# Designing a minibinder for a response regulator receiver domain

The site on this target, a response regulator receiver domain-containing protein, mixes exposed hydrophobic side chains with acidic ones. A binder has to cover leucines, prolines and a tryptophan while accommodating nearby carboxylates, which are costly to remove from water.

Target sequence: MSVQPVALLVEDDALLVLQIEDEFTDAGFEIYSALHGTAAIAEIDSDPTQFFCLVTDIRLGTPIDGWAVARHARLKSPEIIVVYITGDSSAAWKTEGVPDSILLNKPLWPGQLSAVVIDLVNKRNQVA

Starting design, a helical minibinder of 79 residues: SAEKRRRRDELKPLAVQEYRGYNREAAKYYERLAEVPPGSPEALEIIRELRAYREAYERYANPLLAEWHELLIELEAEQ

Backbone model:
């Protein structure tokens, strides 16, 4: 049997966590969720290669924000797909976002995030 | 605790079932949005309506989600 790709979600909004987990499961991805950056960093450090994709809210209500989580993830897993989600316009994405990342604004339409991630996976496979 | 982790895991699939009802209703808002110019006053009003519906749903219509979220917070704090 094939190994299911695993995504890491860092989000403290419960309804959005359920929405994203449901969408990713329907798309054939396994997903693990953390409420804030400290928990996310710990999970990345436990097995840096377990995640193909990081989805993170930028503001997490703690000193470790989504920018920091994404930088850490890319340091440990340079090929990881990174998608940021935000509730405001973020000019900071141009300077704080890791290379080749995507920024999505809330509210997220049903299916929007999974479609973006699938497209990014397909583009990666086409370049290889 | 083991009991909190068990309750969290029991609640999640039930909260997801309720969420899928929300998702069907939310789809109606996205259909309306597709009929108007992006960024128009009409589009902004539909987005405000969807946001209000989502907030009411979270607050009143899915108590399993609220309990599940409380357990997530408590369990993460125990670590």
């Amino acid at each position: 049997m094939s190994v299911q790709p695993v995504a890491l979600l860092v989000e403290d909004d419960a309804l959005l966590v359920l929405q994203i987990e449901d969408e990713f499961t329907d798309a054939g991805f396994e997903i693990y969720s953390a409420l804030h950056g400290t928990a996310a960093i710990a999970e990345i450090d436990s097995d840096p290669t377990q995640f193909f994709c990081l989805v993170t809210d930028i503001r997490l209500g703690t000193p470790i924000d989504g920018w920091a989580v994404a930088r850490h993830a890319r340091l440990k897993s340079p090929e990881i797909i990174v998608v940021y989600i935000t509730g405001d316009s973020s000019a900071a994405w141009k300077t704080e976002g890791v290379p080749d990342s995507i920024l999505l604004n809330k509210p997220l339409w049903p299916g929007q995030l999974s479609a973006v991630v699938i497209d990014l996976v397909n583009k990666r496979n086409q370049v290889a | 605790s083991a009991e909190k982790r068990r309750r969290r895991d029991e609640l999640k699939p039930l909260a997801v079932q309720e969420y899928r009802g929300y998702n069907r209703e939310a789809a109606k808002y996205y259909e309306r949005l597709a009929e108007v110019p992006p960024g128009s006053p009409e589009a902004l009003e539909i987005i405000r309506e969807l946001r209000a519906y989502r907030e009411a749903y979270e607050r009143y219509a899915n108590p399993l989600l609220a309990e599940w979220h409380e357990l997530l917070i408590e369990l993460e704090a125990e670590q």

All structures and binding outcomes here are computed predictions, not measurements. Each trial edits the parent sequence, the best binder so far, and is compared with it.

Trial 1. The predicted grip of the Y19R variant on the target loosens sharply. Tyr19, on binder helix 1, lies against target Leu15 and Gln19, whereas the arginine variant cannot be placed reliably. A charged group may be a poor neighbor for the leucine. The edit is dropped.

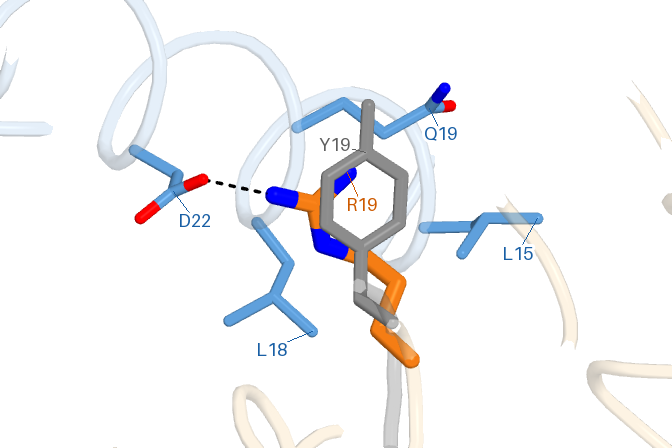
Y19R near target Leu15, Leu18, Gln19 and Asp22, with the old side chain gray, the new one orange and target residues blue. In every panel, a dashed line is a polar contact in that particular model; the text counts only contacts that most of the models share.

Trial 2. Introduced into the binder, Y30F improves the predicted affinity. Tyr30, on binder helix 1, hydrogen-bonds to the backbone of target Leu108 and touches Trp109 and Pro110. Phenylalanine gives up that bond but lies along the whole target stretch from Pro107 to Pro110, suggesting that this loop prefers a wholly nonpolar ring. Although binder His69 loses its hydrogen bond to the target Asp12 backbone, Y30F is carried forward.

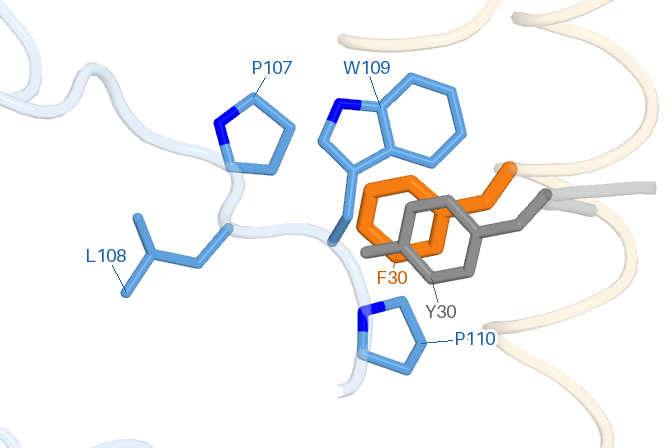
Y30F beside target Pro107, Leu108, Trp109 and Pro110.

Trial 3. In silico, Y19R on the new parent sequence causes a steep decline in affinity. Binder Tyr19 now touches target Leu18 as well as Leu15 and Gln19, and replacing it again leaves no trustworthy bound structure to inspect. Tyrosine stays.

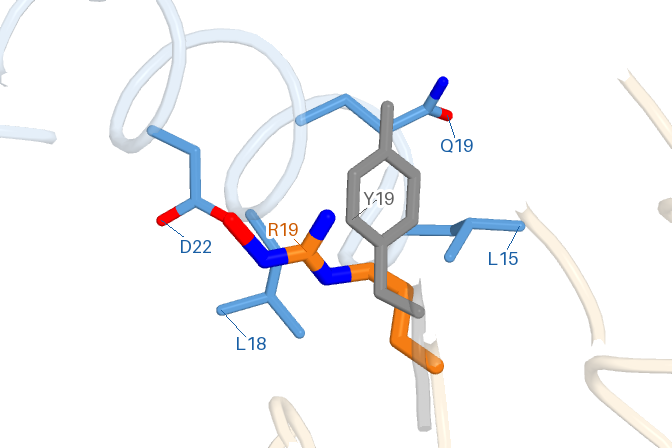
Y19R with target Leu15, Leu18, Gln19 and Asp22.

Trial 4. With I47F and E76M, predicted binding suffers badly. Position 47, on binder helix 2, touches target Pro107 with either side chain. Glu76, on binder helix 3, hydrogen-bonds to the backbone of target Leu35 and His36 and contacts Ala34, Leu35 and Ala39; methionine keeps only the contact with Leu35. The missing hydrogen bonds are a plausible cause, but binder Phe30 also loses target Pro107, so either edit could contribute. Neither is kept.

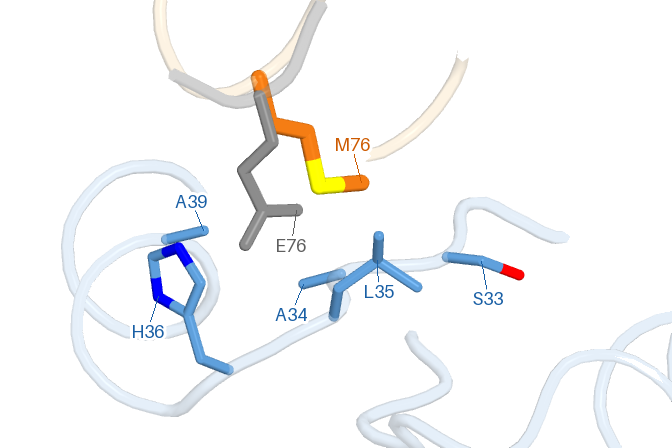
E76M beside target Ala34, Leu35, His36 and Ala39.

Trial 5. The modelled grip of the variant carrying R20P and L72V loosens greatly. In the parent sequence, Arg20 forms a salt bridge with target Asp22, and Leu72 rests against target Leu35. The variant has no dependable placement. Proline removes the charge and probably distorts helix 1, while valine shortens a hydrophobic side chain on helix 3. Both are discarded.

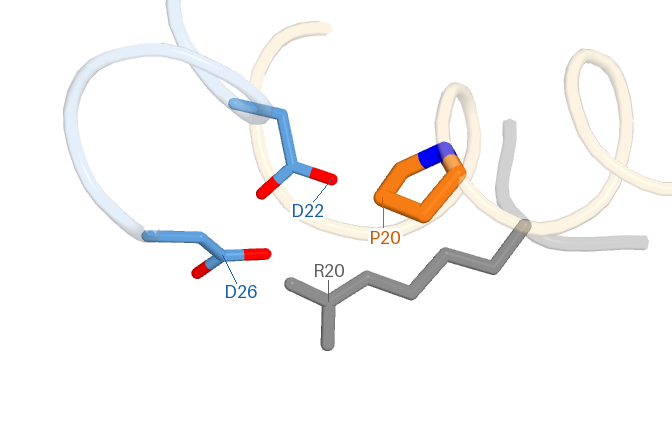
R20P laid onto the earlier design's pose, near target Asp22 and Asp26.

Trial 6. Introduced together, N23D and I47L give an improved computed affinity. Position 23, on binder helix 1, only grazes target Pro110 before and after, and leucine meets target Pro107 as isoleucine does. Binder His69 regains its hydrogen bond to the target Asp12 backbone, but contacts at the edited positions do not explain the gain. Both edits join the parent sequence.

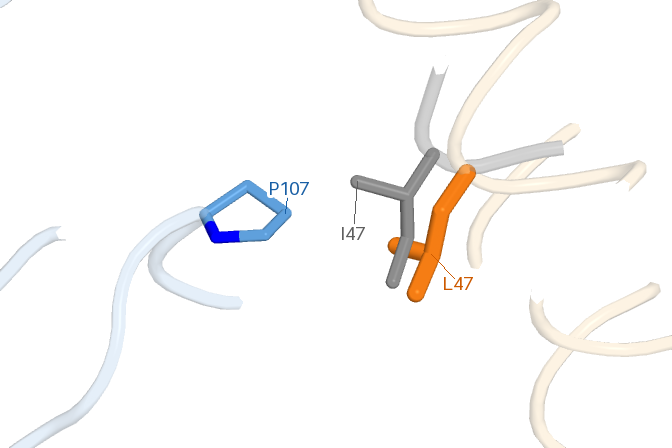
I47L beside target Pro107.

Trial 7. In silico, the Y19R variant's affinity declines relative to this updated parent sequence. Arginine here keeps the tyrosine's contacts with target Leu15, Leu18 and Gln19 and forms a salt bridge with Asp22. Binder Arg20 loses its own bridge to that aspartate, so the edit seems to trade an aromatic ring for a charge pairing the binder already has. It is not retained.

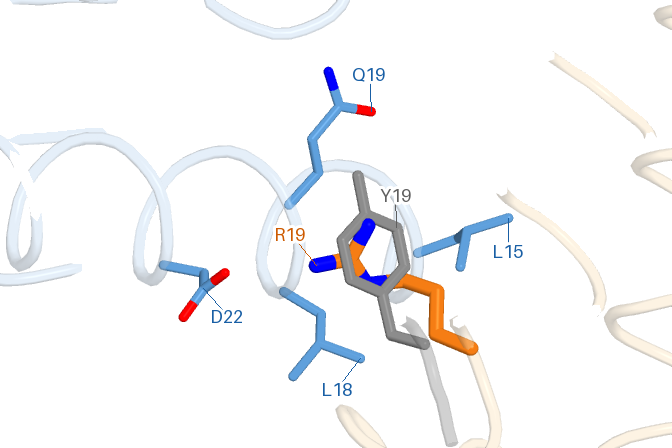
Y19R among target Leu15, Leu18, Gln19 and Asp22.

Trial 8. In the case of F30L, predicted binding suffers. Leucine still reaches target Pro107 and Trp109 but loses Leu108 and Pro110. Hydrophobicity alone appears insufficient, with a broad, flat ring covering this loop more fully. The binder keeps Phe30.

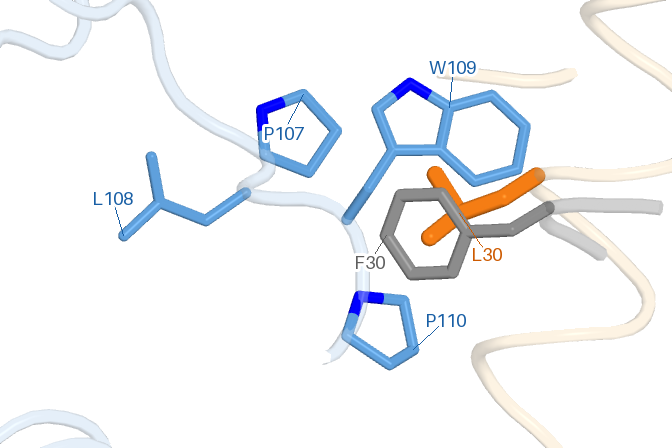
F30L beside the target loop from Pro107 to Pro110.

Trial 9. The Y22H variant's grip is predicted to loosen markedly. Tyr22, on binder helix 1, lies against target Leu15, whereas histidine makes no lasting contact with the target. The smaller, more polar ring probably leaves that leucine less well buried. The edit is dropped.

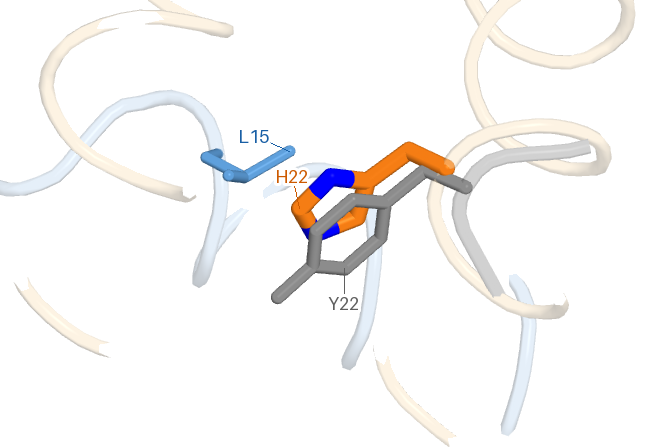
Y22H near target Leu15.

Trial 10. Introduced into the binder, E58M and Q79V compromise the expected affinity. On binder helix 2, methionine removes the negative charge that Glu58 holds near target Asp13 and still touches target Leu15. At the binder's C-terminus, valine loses the hydrogen bond from Gln79 to target Tyr32. That loss may outweigh any relief of repulsion, although the edits are not tested separately. Neither is kept.

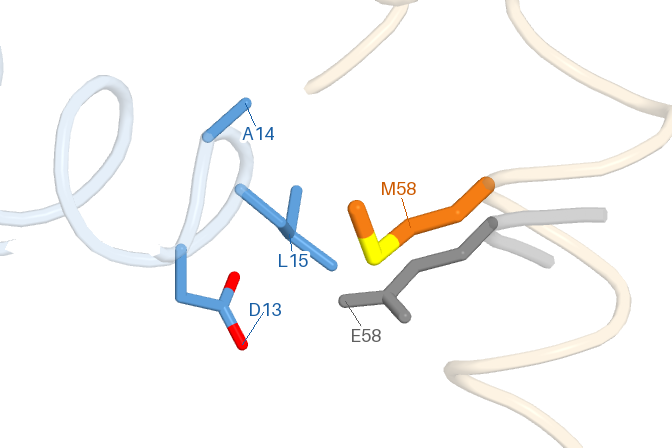
E58M near target Asp13, Ala14 and Leu15.

Trial 11. In silico, the variant with V16R and N62M improves in affinity over the parent sequence. On binder helix 1, Val16 touches target Leu18, while arginine instead forms salt bridges with target Glu21 and Asp22. In a binder loop, Asn62 has no stable target partner, while methionine reaches target Leu15. Charge pairing, hydrophobic burial or both may account for the gain. Nearby contacts shift too, with binder Trp68 gaining target Ala14 and binder Tyr57 leaving target Leu15. Both edits are carried forward.

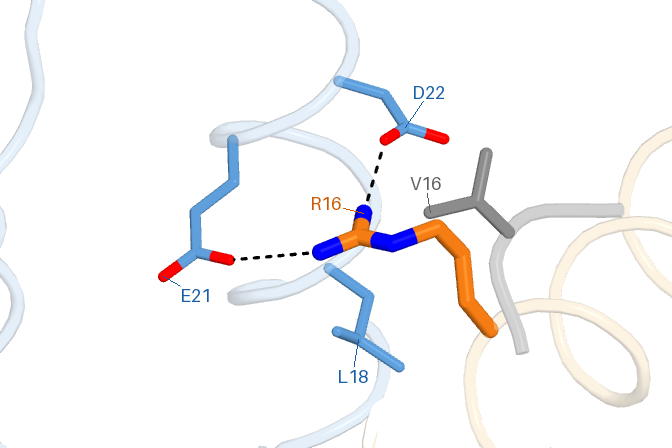
V16R with target Leu18, Glu21 and Asp22.

Trial 12. With Y19A and H69F, predicted binding is essentially unaffected. Alanine keeps target Leu18 but loses Leu15 and Gln19, and binder Asp23 picks up a hydrogen bond to that glutamine. On binder helix 3, phenylalanine touches target Asp12, Ala14 and Leu35 without histidine's backbone hydrogen bond, and binder Glu76 loses its bonds to the target backbone. Gains and losses may cancel, so neither edit can be called neutral alone. The parent sequence is unchanged.

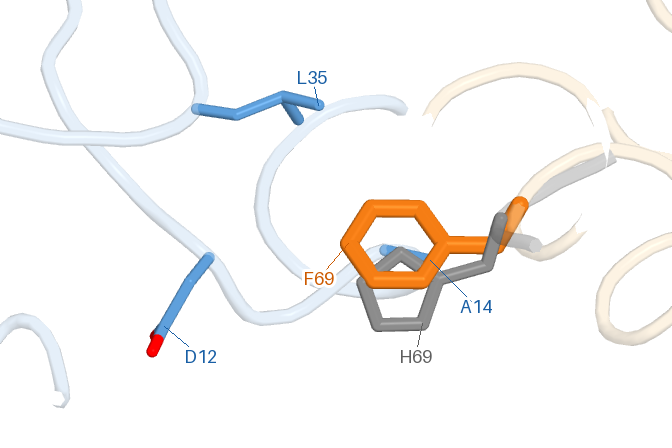
H69F with target Asp12, Ala14 and Leu35.

Trial 13. The computed grip of the variant with R16K and Y22H loosens drastically. Lysine keeps the salt bridge to target Asp22 and touches Leu18, but lacks arginine's bridge to Glu21. Binder His22 again fails to hold target Leu15. Since Y22H alone is very costly in trial 9, the drop says little about lysine. Both edits are dropped.

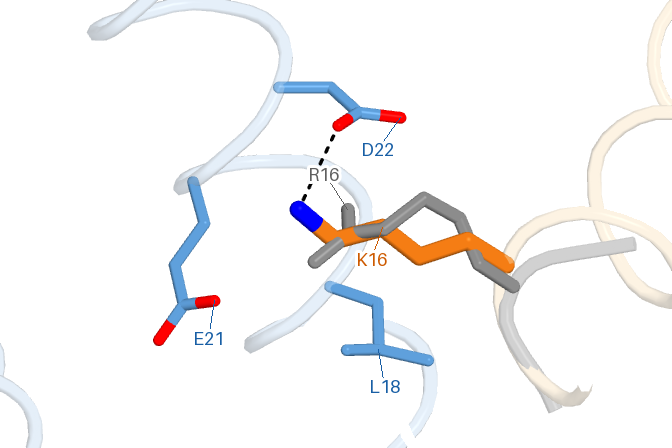
R16K with target Leu18, Glu21 and Asp22.

Trial 14. Introduced together, F30Q and A34E severely compromise the modelled affinity. Glutamine retains target Trp109 and Pro110 but loses Pro107 and Leu108. One turn along binder helix 1, Ala34 just brushes target Trp109, and glutamate finds no consistent partner. Binder Arg20 also loses its bridge to target Asp22. Polar side chains probably suit this nonpolar loop poorly, and neither is kept.

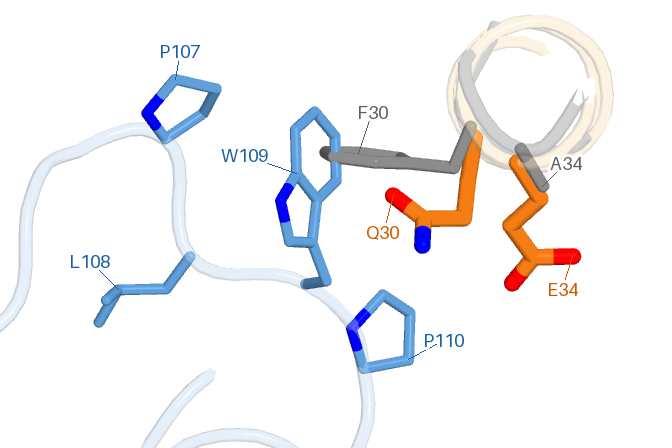
F30Q and A34E beside target Pro107, Leu108, Trp109 and Pro110.

Trial 15. In silico, the F30Y variant's affinity falls below that of the parent sequence. Tyrosine touches target Trp109 and Pro110 but loses phenylalanine's contacts with Pro107 and Leu108. This agrees with trial 2 and suggests that the hydroxyl keeps the ring from settling along the loop. Phenylalanine stays.

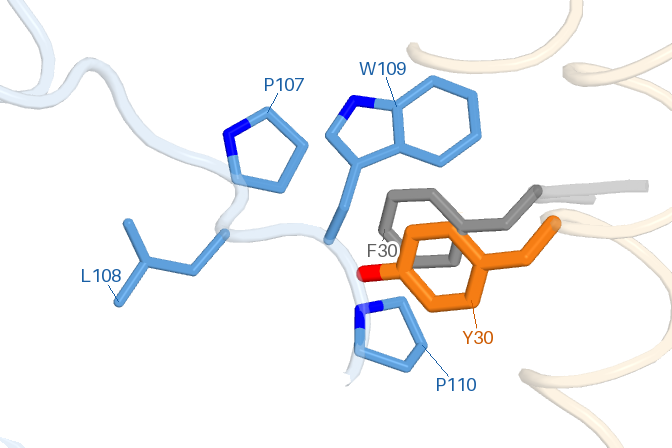
F30Y beside the target loop from Pro107 to Pro110.

Trial 16. In the case of K12R and E76Q, predicted binding suffers heavily. At position 12 of binder helix 1, arginine keeps the salt bridge to target Glu21 but loses Leu18. Binder Arg16 and Arg20 lose their bridges to target Glu21 and Asp22, respectively. Glutamine at binder position 76 bonds to the backbone of target Ser33 and Leu35, giving up His36. Crowded arginines or the missing carboxylate could be responsible. Both edits are discarded.

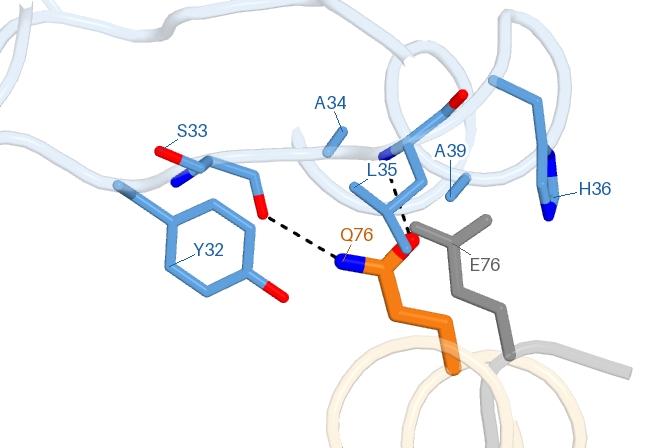
E76Q near target Ser33, Ala34, Leu35, His36 and Ala39.

Trial 17. The predicted grip of the K12H variant tightens. Binder Lys12 touches target Leu18 and forms a salt bridge with Glu21, whereas histidine simply hydrogen-bonds to that glutamate. Binder His69 also loses target Leu35. The contacts do not readily explain the gain, though a mostly neutral residue may sit more comfortably beside binder Arg16. K12H is carried forward.

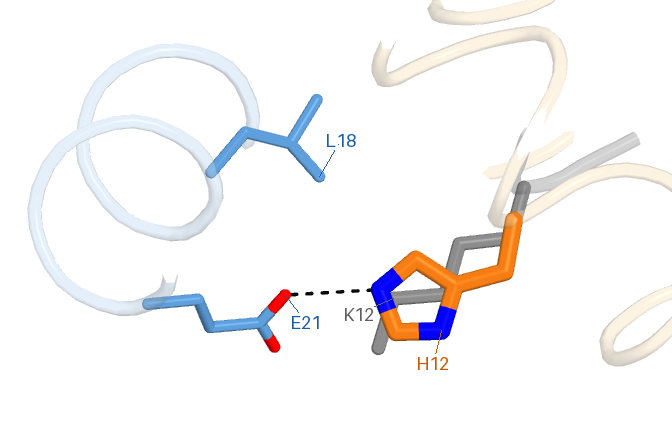
K12H with target Leu18 and Glu21.

Trial 18. Introduced into the binder, Y19R and E45A lower the predicted affinity. Arginine touches target Leu15, Leu18 and Gln19, as tyrosine does, and gains no salt bridge. Position 45, on binder helix 2, has no persistent target contact in either form. Earlier trials make Y19R the likelier cause, though E45A is not tested alone. Neither is kept.

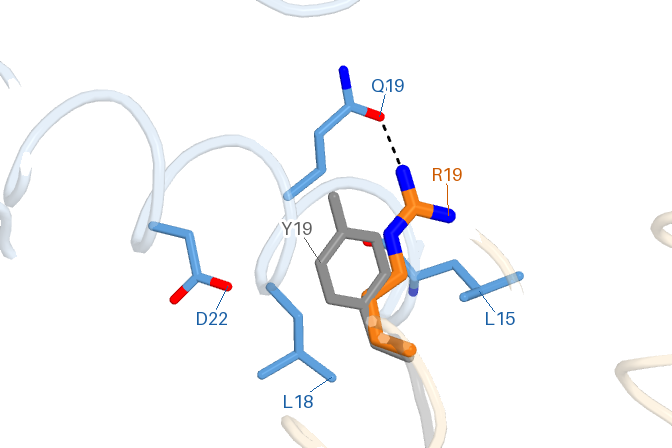
Y19R beside target Leu15, Leu18, Gln19 and Asp22.

The best design overall comes from trial 17 and carries K12H, V16R, N23D, Y30F, I47L and N62M. It is predicted to bind far better than the starting design, and its interface is modelled with confidence.

Final sequence: SAEKRRRRDELHPLARQEYRGYDREAAKYFERLAEVPPGSPEALEILRELRAYREAYERYAMPLLAEWHELLIELEAEQ

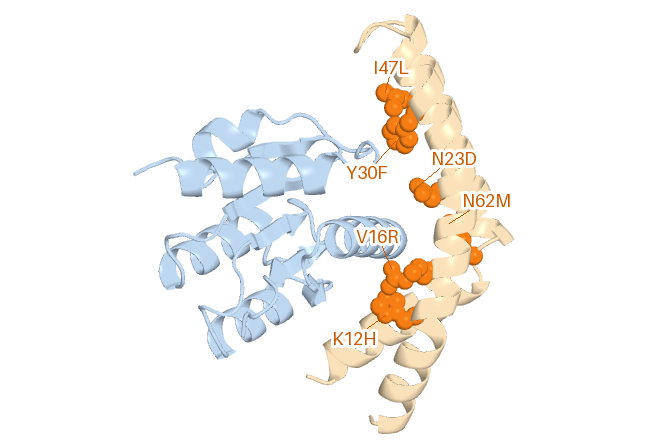
The final complex, with the target pale blue, the binder pale orange and side chains that differ from the start as orange spheres.

The predictions favor nonpolar cover for the target's hydrophobic patches. The target loop from Pro107 to Pro110 is best served by phenylalanine at binder position 30, flanked by Leu33 and Leu47. Around target Leu15 and Leu18, the favored binder places aromatic Tyr19, Tyr22 and Trp68 alongside aliphatic Met62 and Leu65.

At the polar edges, the predictions favor binder Arg16 and Arg20 facing the target's Glu21 and Asp22 patch, with His12 as a hydrogen-bonding neighbor, and binder Glu76 against the backbone of target Leu35 and His36. Support for binder positions 16, 20, 47, 62 and 76 comes only from paired edits. Binder Leu33, Leu65 and Trp68 are never varied, nor is Arg54, which pairs with target Asp13.

The predictions argue against arginine at binder position 19, histidine at 22, and smaller or more polar residues at 30. With less certainty, they also disfavor proline within helix 1 and removal of the carboxylate at 76.